Antibody Fv design against a Halobacteriales PRC-barrel domain-containing protein

The surface in question comprised strand residues such as Arg29, Lys36 and His60, the helical Leu46, and loops spanning Gly38 to Ala41 and Val55 to Glu58. All structures and binding outcomes described here were computed rather than measured.

Target sequence: MVAQFTDRHLGKRVVDHNGVEVGTVDDVRNGDLYVKVGPDADSETLSELHWDGTVNKEVHRLPDQYVSDITDTTVRITI

Starting Fv: VH: EVKLEESGGGLVQPGGSMKLSCVASRFPFSDSTMNWVRQSPEKGLEWVAQILYKYLGYATHYAESVKGRFTISRDDSKSSVYLQMNNLRAEDTGIYYCTGGSFTNWGQGTLVTVSA VL: DIVMTQAAPSVPVTPGESVSISCRSSKSLLDSEGSTNLYWFLQRPGQSPQLLIYRASIRYSGVPDRFSGSGSGTAFTLRISRVEAEDVGVYYCMQDLEDPYTFGAGTKLELK

A model of the two together, with the target as the first chain:
């Protein structure tokens, strides 16, 4: 549900299906999560998210179709 | 409480060199892309240069009008960004701002005057 | 280069009234991620620019709700309801879709 993306998710770690950190939730606007890329982000994961094509950007929209689970501290993605 | 503070501006002759500095405090500098933007009556606000942060390889980008003459750099241990300006021209005259955090924070600006 | 056009160099206003400030881009500012790469800044007399609106319509933290942004594609509007004396200054739009990042020429808001 789109309504589950509220500002309570600010600051959560965004992790891939193996638990490897991609970044952190930097902003939540209009039900969308925006992720700032972090130090451990895997280049293949960034490519699958299409975040490697905008080299000047540090914050990217995370489409809700990629979100598989949200805990108190993390947002897990399917990739 | 966030503060970006530019320094190093002044009067310089055409063809001269100058280095601007910007020191950040209470700002997540090492995780922020930094930009220099200048302002003049003739051209208004004009983006000059950008340096990305560590995880984006400290990549640099420049306005065409300054390529080859200006160099942006940063020192994360000092929370500082720099603009080395060489072969200065009259059209480089203006107030130079450093700005970061996706243009959310701006310094007060430092005046650069290039005049014979 | 993307050209940002603010057709009105100034807009007079009576305090308490509402005004709109327009900006056009020479190219759509919608990126491949679905975000619109349009900013609004206010520069008050003697001050540096300050961010008001990003992503065309999102107010930056601490900006009063009488400021609102709208528009998509190539046409954008900043609306200021119930204008106050502190709103006087020059309003700029900017795009960061592609380098070079470019600004409009500014629209000065003046009290009449």
């Amino acid at each position: 549900m789109v309504a589950q993306f509220t500002d309570r998710h600010l600051g959560k770690r965004v992790v891939d299906h193996n638990g490897v950190e991609v970044g952190t939730v930097d902003d939540v606007r209009n039900g969308d999560l925006y992720v700032k890329v972090g130090p451990d982000a895997d280049s293949e994961t960034l490519s699958e998210l299409h975040w490697d094509g905008t080299v000047n950007k540090e914050v990217h929209r995370l489409p809700d179709q990629y979100v598989s689970d949200i805990t108190d501290t993390t947002v897990r993605i399917t990739i | 409480e966030v503060k970006l503070e530019e320094s190093g501006g002044g009067l310089v002759q055409p063809g001269g060199s100058m280095k601007l500095s910007c020191v950040a405090s209470r700002f997540p500098f090492s995780d922020s892309t930094m930009n220099w933007v200048r302002q003049s009556p003739e051209k208004g606000l004009e983006w000059v240069a950008q340096i990305l942060y560590k995880y984006l390889g400290y990549a640099t980008h420049y306005a065409e009008s300054v390529k080859g003459r200006f160099t942006i750099s940063r020192d994360d241990s000092k929370s500082s960004v720099y603009l080395q300006m060489n072969n200065l021209r009259a059209e480089d005259t203006g107030i130079y701002y450093c700005t970061g955090g996706s243009f959310t924070n701006w310094g007060q600006g430092t005046l650069v005057t290039v005049s014979a | 280069d993307i050209v940002m056009t603010q057709a009105a160099p100034s807009v007079p206003v009576t305090p308490g009234e509402s005004v709109s400030i327009s900006c056009r881009s020479s190219k759509s500012l919608l990126d491949s991620e679905g975000s619109t790469n349009l900013y609004w800044f206010l520069q008050r007399p003697g001050q540096s620019p300050q961010l008001l609106i990003y992503r065309a319509s999102i107010r930056y933290s601490g900006v009063p709700d009488r400021f609102s942004g709208s528009g998509s594609g190539t046409a954008f509007t900043l609306r200021i309801s119930r204008v106050e004396a502190e709103d006087v200054g020059v309003y700029y739009c900017m795009q960061d879709l592609e380098d070079p990042y470019t600004f409009g020429a500014g629209t000065k808001l003046e009290l009449k």

H: and L: mark the binder's heavy and light chains, each numbered sequentially; unprefixed residues belong to the target. The starting Fv, which had no reliable pose, served as the first lead.

1. The H:Thr33His/L:Ser35Asp mutant's predicted affinity for the target increased. A defined pose emerged, with H:His33 in CDR-H1 resting against Asn56 and Glu58 and making a backbone hydrogen bond to Glu58. In CDR-L1, L:Asp35 formed a salt bridge with Lys57. Either swap could have helped anchor this loop, and both were carried forward as the current lead.

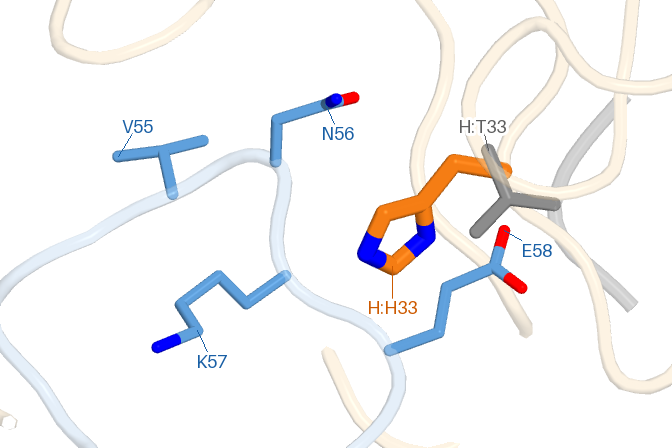
H:Thr33His beside Val55 to Glu58, with the old side chain gray, the new one orange and target residues blue. These views use one predicted model apiece and draw its polar contacts as dashes; the discussion ignores those that don't recur across predictions.

2. With H:Tyr55Arg/L:Glu33Leu in place, predicted binding fell sharply, and no reliable pose remained. In the lead, H:Tyr55 in CDR-H2 lay against Pro39. L:Glu33 in CDR-L1 contacted Trp51, paired with Lys57 and hydrogen-bonded to His60 and Arg61. Leucine lacks the carboxylate needed for most of that polar network, a plausible cause, though the swaps were not separated. The lead stood.

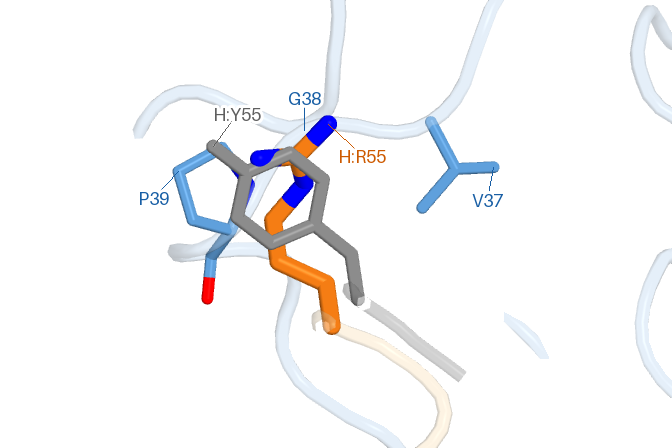
H:Tyr55Arg laid onto the earlier design's pose, near Val37, Gly38 and Pro39.

3. After L:Asn37Ser/L:Asp96Glu, the modelled binder held the target about as tightly as the current lead, which was retained. Position L:37 in CDR-L1 made no steady contact either way. In CDR-L3, the longer glutamate lost the hydrogen bond of L:Asp96 to Asn56. H:Gln50 also lost its bond to Asn56, while H:His33 gained one to that residue's backbone, perhaps compensating.

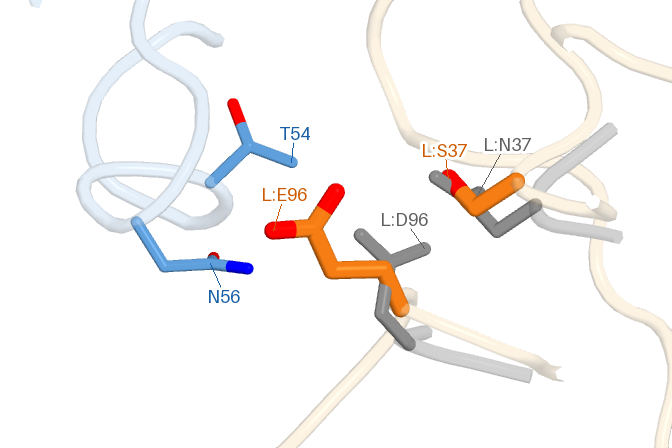
L:Asp96Glu and L:Asn37Ser, shown with Thr54 and Asn56.

4. What H:Ser102Gln/L:Asp35Tyr did was reduce predicted binding, leaving the pose uncertain. H:Ser102 in CDR-H3 had only grazed Asn56 and Glu58, whereas L:Asp35 had paired with Lys57. Losing that negative charge was a likely cost, although the larger glutamine may have contributed. Neither swap was kept.

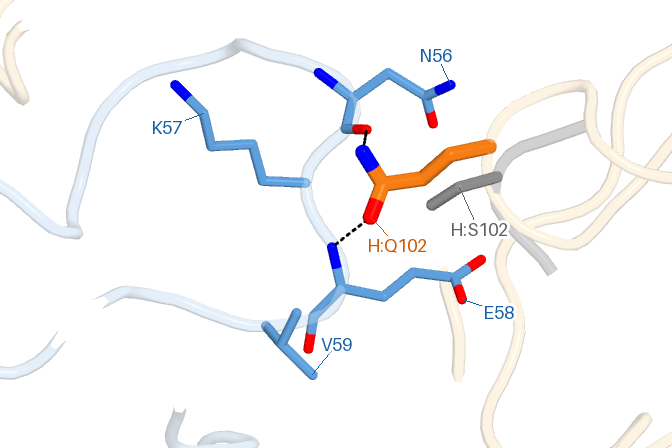
H:Ser102Gln near Asn56, Lys57, Glu58 and Val59.

5. The next change was H:His33Glu/H:Ser102Thr, and the computed hold on the target became much looser. No dependable pose was found. Glutamate replaced the ring that had rested on Asn56 and Glu58, and may have been repelled by Glu58. The role of threonine at the marginal H:102 contact was unresolved, and the mutant was dropped.

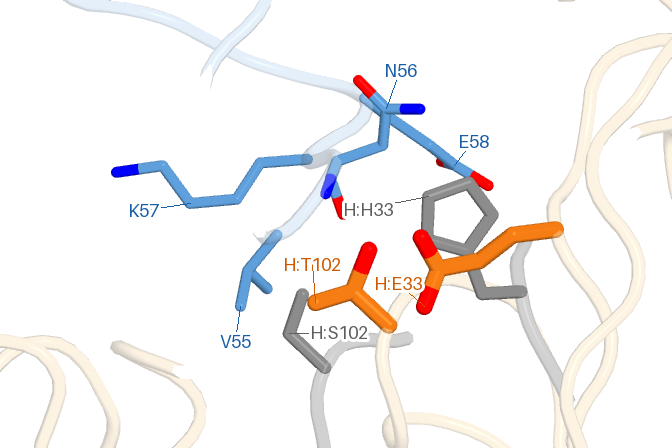
H:His33Glu and H:Ser102Thr beside Val55 to Glu58.

6. H:Tyr55Phe/L:Ser32Thr probably left the modelled binder binding just as tightly. Phenylalanine preserved the contact with Pro39 and added Gly38, suggesting that the tyrosine hydroxyl was dispensable in this pose. At L:32 in CDR-L1, threonine merely brushed His50, as serine had. The lead was unchanged.

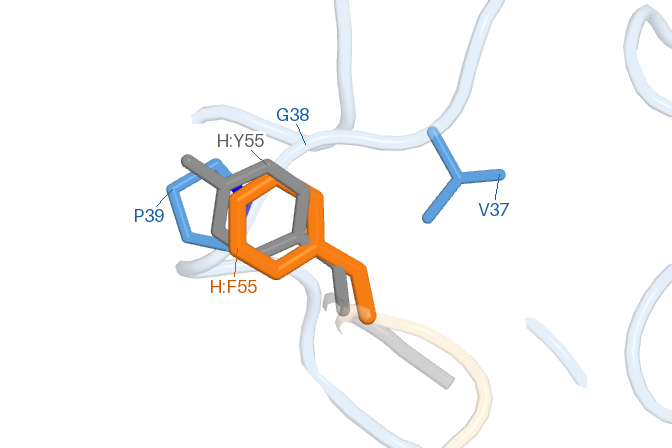
H:Tyr55Phe beside Val37, Gly38 and Pro39.

7. The H:Tyr55Arg/H:Ser102Gly mutant's predicted affinity was roughly maintained, and the lead stayed. Arginine still lay against Pro39 and hydrogen-bonded to the Gly38 backbone, while glycine just reached Glu58. Since H:Arg55 was tolerated here, L:Glu33Leu became the likelier culprit in mutant 2.

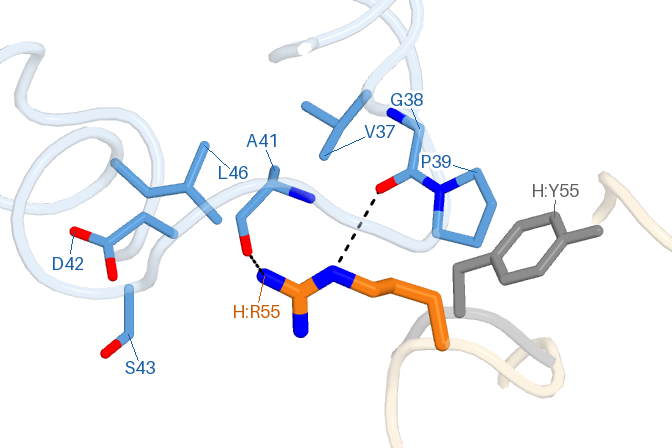
H:Tyr55Arg with Val37 to Pro39, Ala41 to Ser43 and Leu46.

8. With H:His33Asn/L:Asp31Glu in place, predicted binding fell and the pose became unreliable. Asparagine offered less surface than histidine to Asn56 and Glu58. In CDR-L1, L:Asp31 had formed another salt bridge to Lys57; glutamate kept the charge but may have positioned it poorly. Either could explain the decline, and both were discarded.

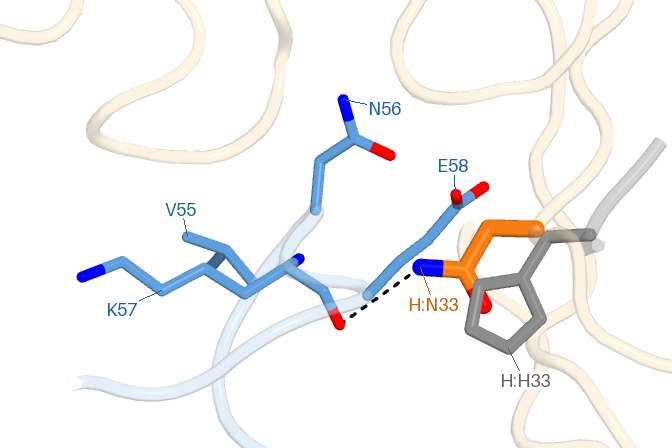
H:His33Asn beside Val55 to Glu58.

9. After H:Gly101Val/L:Tyr101Arg, the binder was expected to hold more loosely than the current lead, and no clear pose emerged. H:Gly101 in CDR-H3 had skimmed Glu58, and L:Tyr101 in CDR-L3 had leaned on Asn56. Valine may have crowded the loop, or arginine may have been a poor substitute for the flat ring. The lead remained.

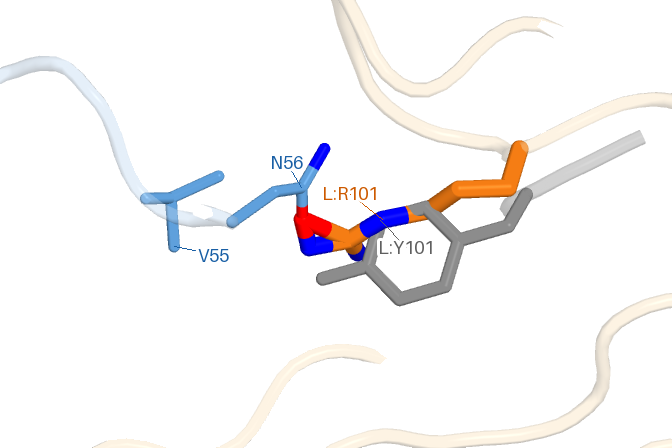
L:Tyr101Arg near Val55 and Asn56.

10. What H:His33Thr/L:Glu33Ala did was greatly reduce predicted binding, again without a settled pose. It removed both the histidine against Asn56 and Glu58 and the carboxylate serving Lys57 and His60. The result agreed with earlier losses at these positions but could not apportion the cost. The mutant was set aside.

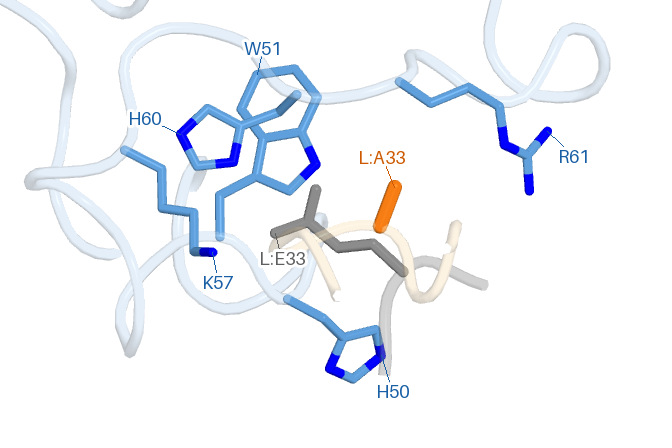
L:Glu33Ala with His50, Trp51, Lys57, His60 and Arg61.

11. The next change was H:Leu52Asn/L:Asn37Asp, and the computed hold became much tighter. In CDR-H2, leucine had simply rested on Val55, whereas asparagine hydrogen-bonded to its backbone. L:Asp37 made only a glancing contact with Lys57, though its charge may have suited that neighbor. H:His33 gained a bond to the Lys57 backbone, and H:Tyr53 settled against Pro39 and Glu58, suggesting a reseated interface. This pair became part of the current lead.

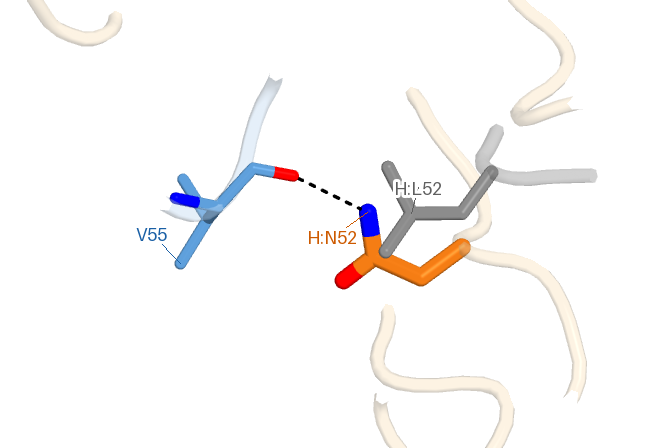
H:Leu52Asn beside Val55.

12. H:Tyr55Ala/H:Leu56Phe probably left the modelled binder binding far more tightly. In the updated lead, H:Tyr55 had lain on Val37 and Leu46 and hydrogen-bonded to Lys57 and His60, while H:Leu56 touched Asp52 and Val55. Now H:Phe56 covered Val37 and Leu46, and H:Ala55 nestled against Pro39 and Ala41, with a backbone-to-backbone hydrogen bond to Pro39. H:Asp31 gained a salt bridge to Lys36, though some contacts elsewhere lapsed. The small residue apparently let its aromatic neighbor take over the hydrophobic patch. Both CDR-H2 swaps were carried forward.

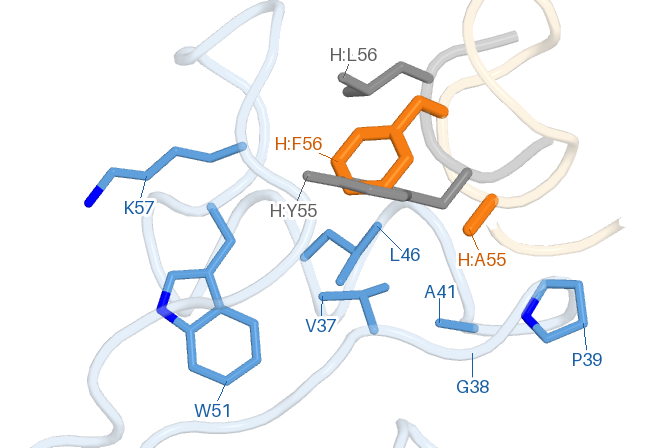
H:Tyr55Ala and H:Leu56Phe near Val37, Pro39, Ala41 and Leu46.

13. The H:His33Lys/L:Arg55Tyr mutant's predicted affinity decreased. Lysine preserved the histidine's contacts and added a bond to the Val55 backbone, but H:Asn52 lost its own bond there and H:His61 left Val55. In CDR-L2, tyrosine removed the like-charge pairing of L:Arg55 with Arg29, but also its salt bridge to Asp27. These losses plausibly outweighed the gains, and the lead was kept.

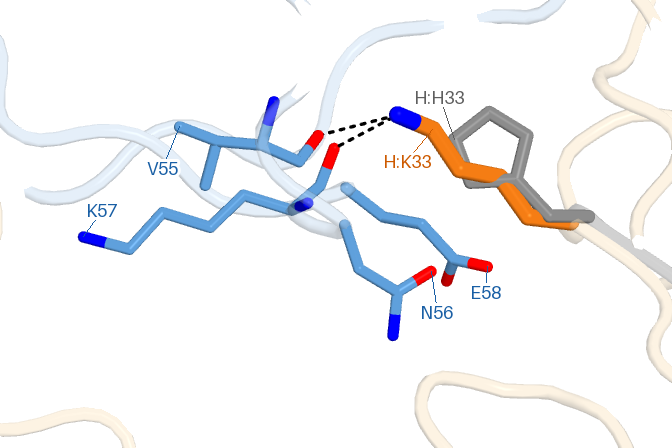
H:His33Lys beside Val55 to Glu58.

14. With H:Tyr53Asn/H:Ser102Asn in place, predicted binding fell steeply. H:Tyr53 in CDR-H2 had spanned Val37, Pro39 and Glu58 and hydrogen-bonded to the Val37 backbone; asparagine scarcely reached Val37. H:Asn102 made fuller contact with Glu58, but H:Asp31 lost its bonds to Lys36 and H:His33 left Asn56. The missing ring seemed the likelier cause, and neither swap was adopted.

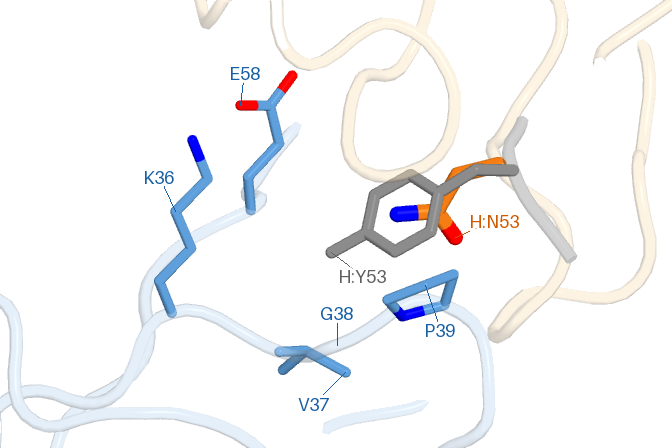
H:Tyr53Asn with Lys36 to Pro39 and Glu58.

15. After H:Asp31Ile/H:Phe56Lys, the modelled binder held far more loosely than the current lead. Isoleucine in CDR-H1 still touched Lys36 but lost the salt bridge and backbone hydrogen bond. H:Lys56 left Val37 and hydrogen-bonded to Trp51, Lys57 and His60, while H:Tyr53 lost several contacts. The new polar bonds apparently could not replace the charge pair and aromatic packing. Both swaps were dropped.

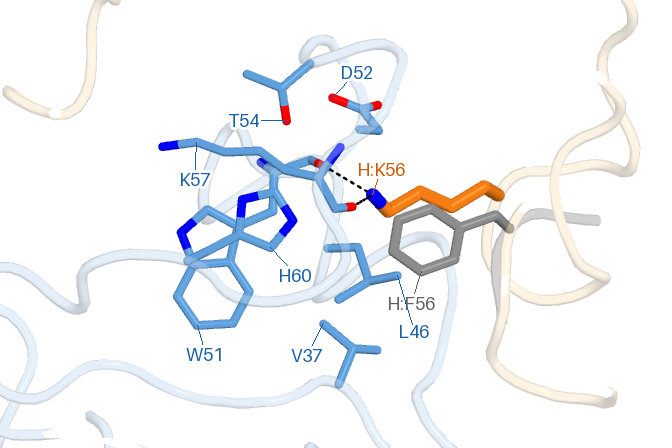
H:Phe56Lys near Val37, Leu46, Trp51, Lys57 and His60.

The best design was mutant 12, carrying H:Thr33His/H:Leu52Asn/H:Tyr55Ala/H:Leu56Phe/L:Ser35Asp/L:Asn37Asp. It had a confidently modelled interface and far better predicted binding than the start.

Final Fv: VH: EVKLEESGGGLVQPGGSMKLSCVASRFPFSDSHMNWVRQSPEKGLEWVAQINYKAFGYATHYAESVKGRFTISRDDSKSSVYLQMNNLRAEDTGIYYCTGGSFTNWGQGTLVTVSA VL: DIVMTQAAPSVPVTPGESVSISCRSSKSLLDSEGDTDLYWFLQRPGQSPQLLIYRASIRYSGVPDRFSGSGSGTAFTLRISRVEAEDVGVYYCMQDLEDPYTFGAGTKLELK

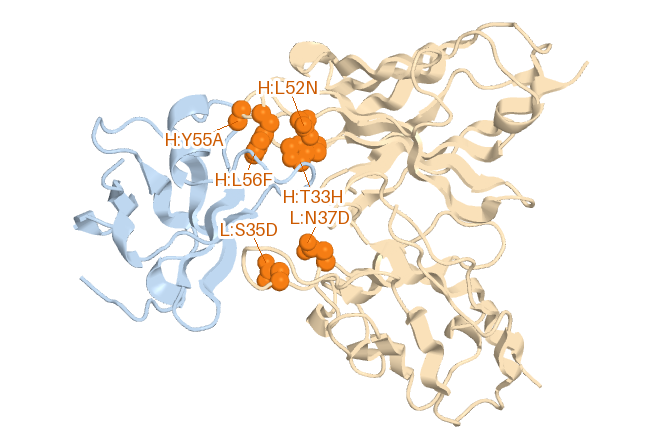
The final complex, with the target pale blue, the binder pale orange and side chains differing from the start as orange spheres.

Because swaps came in pairs, preferences at single positions remained inferences. The predictions favored carboxylates at L:31, L:33 and L:35 around Lys57, with L:Asp35 also reaching Arg29. Further charge pairs joined H:Asp31 to Lys36, H:Lys54 to Asp40 and L:Arg55 to Asp27. Along the Val55 to Glu58 loop, they favored histidine at H:33 and asparagine at H:52 for backbone hydrogen bonds, with L:Tyr101 against Asn56. The hydrophobic surface of Val37, Pro39 and Leu46 was best served by aromatics at H:53 and H:56 flanking a small H:55.

The predictions argued against removing those carboxylates, replacing H:His33, or exchanging the aromatic rings for polar side chains, even where this added hydrogen bonds.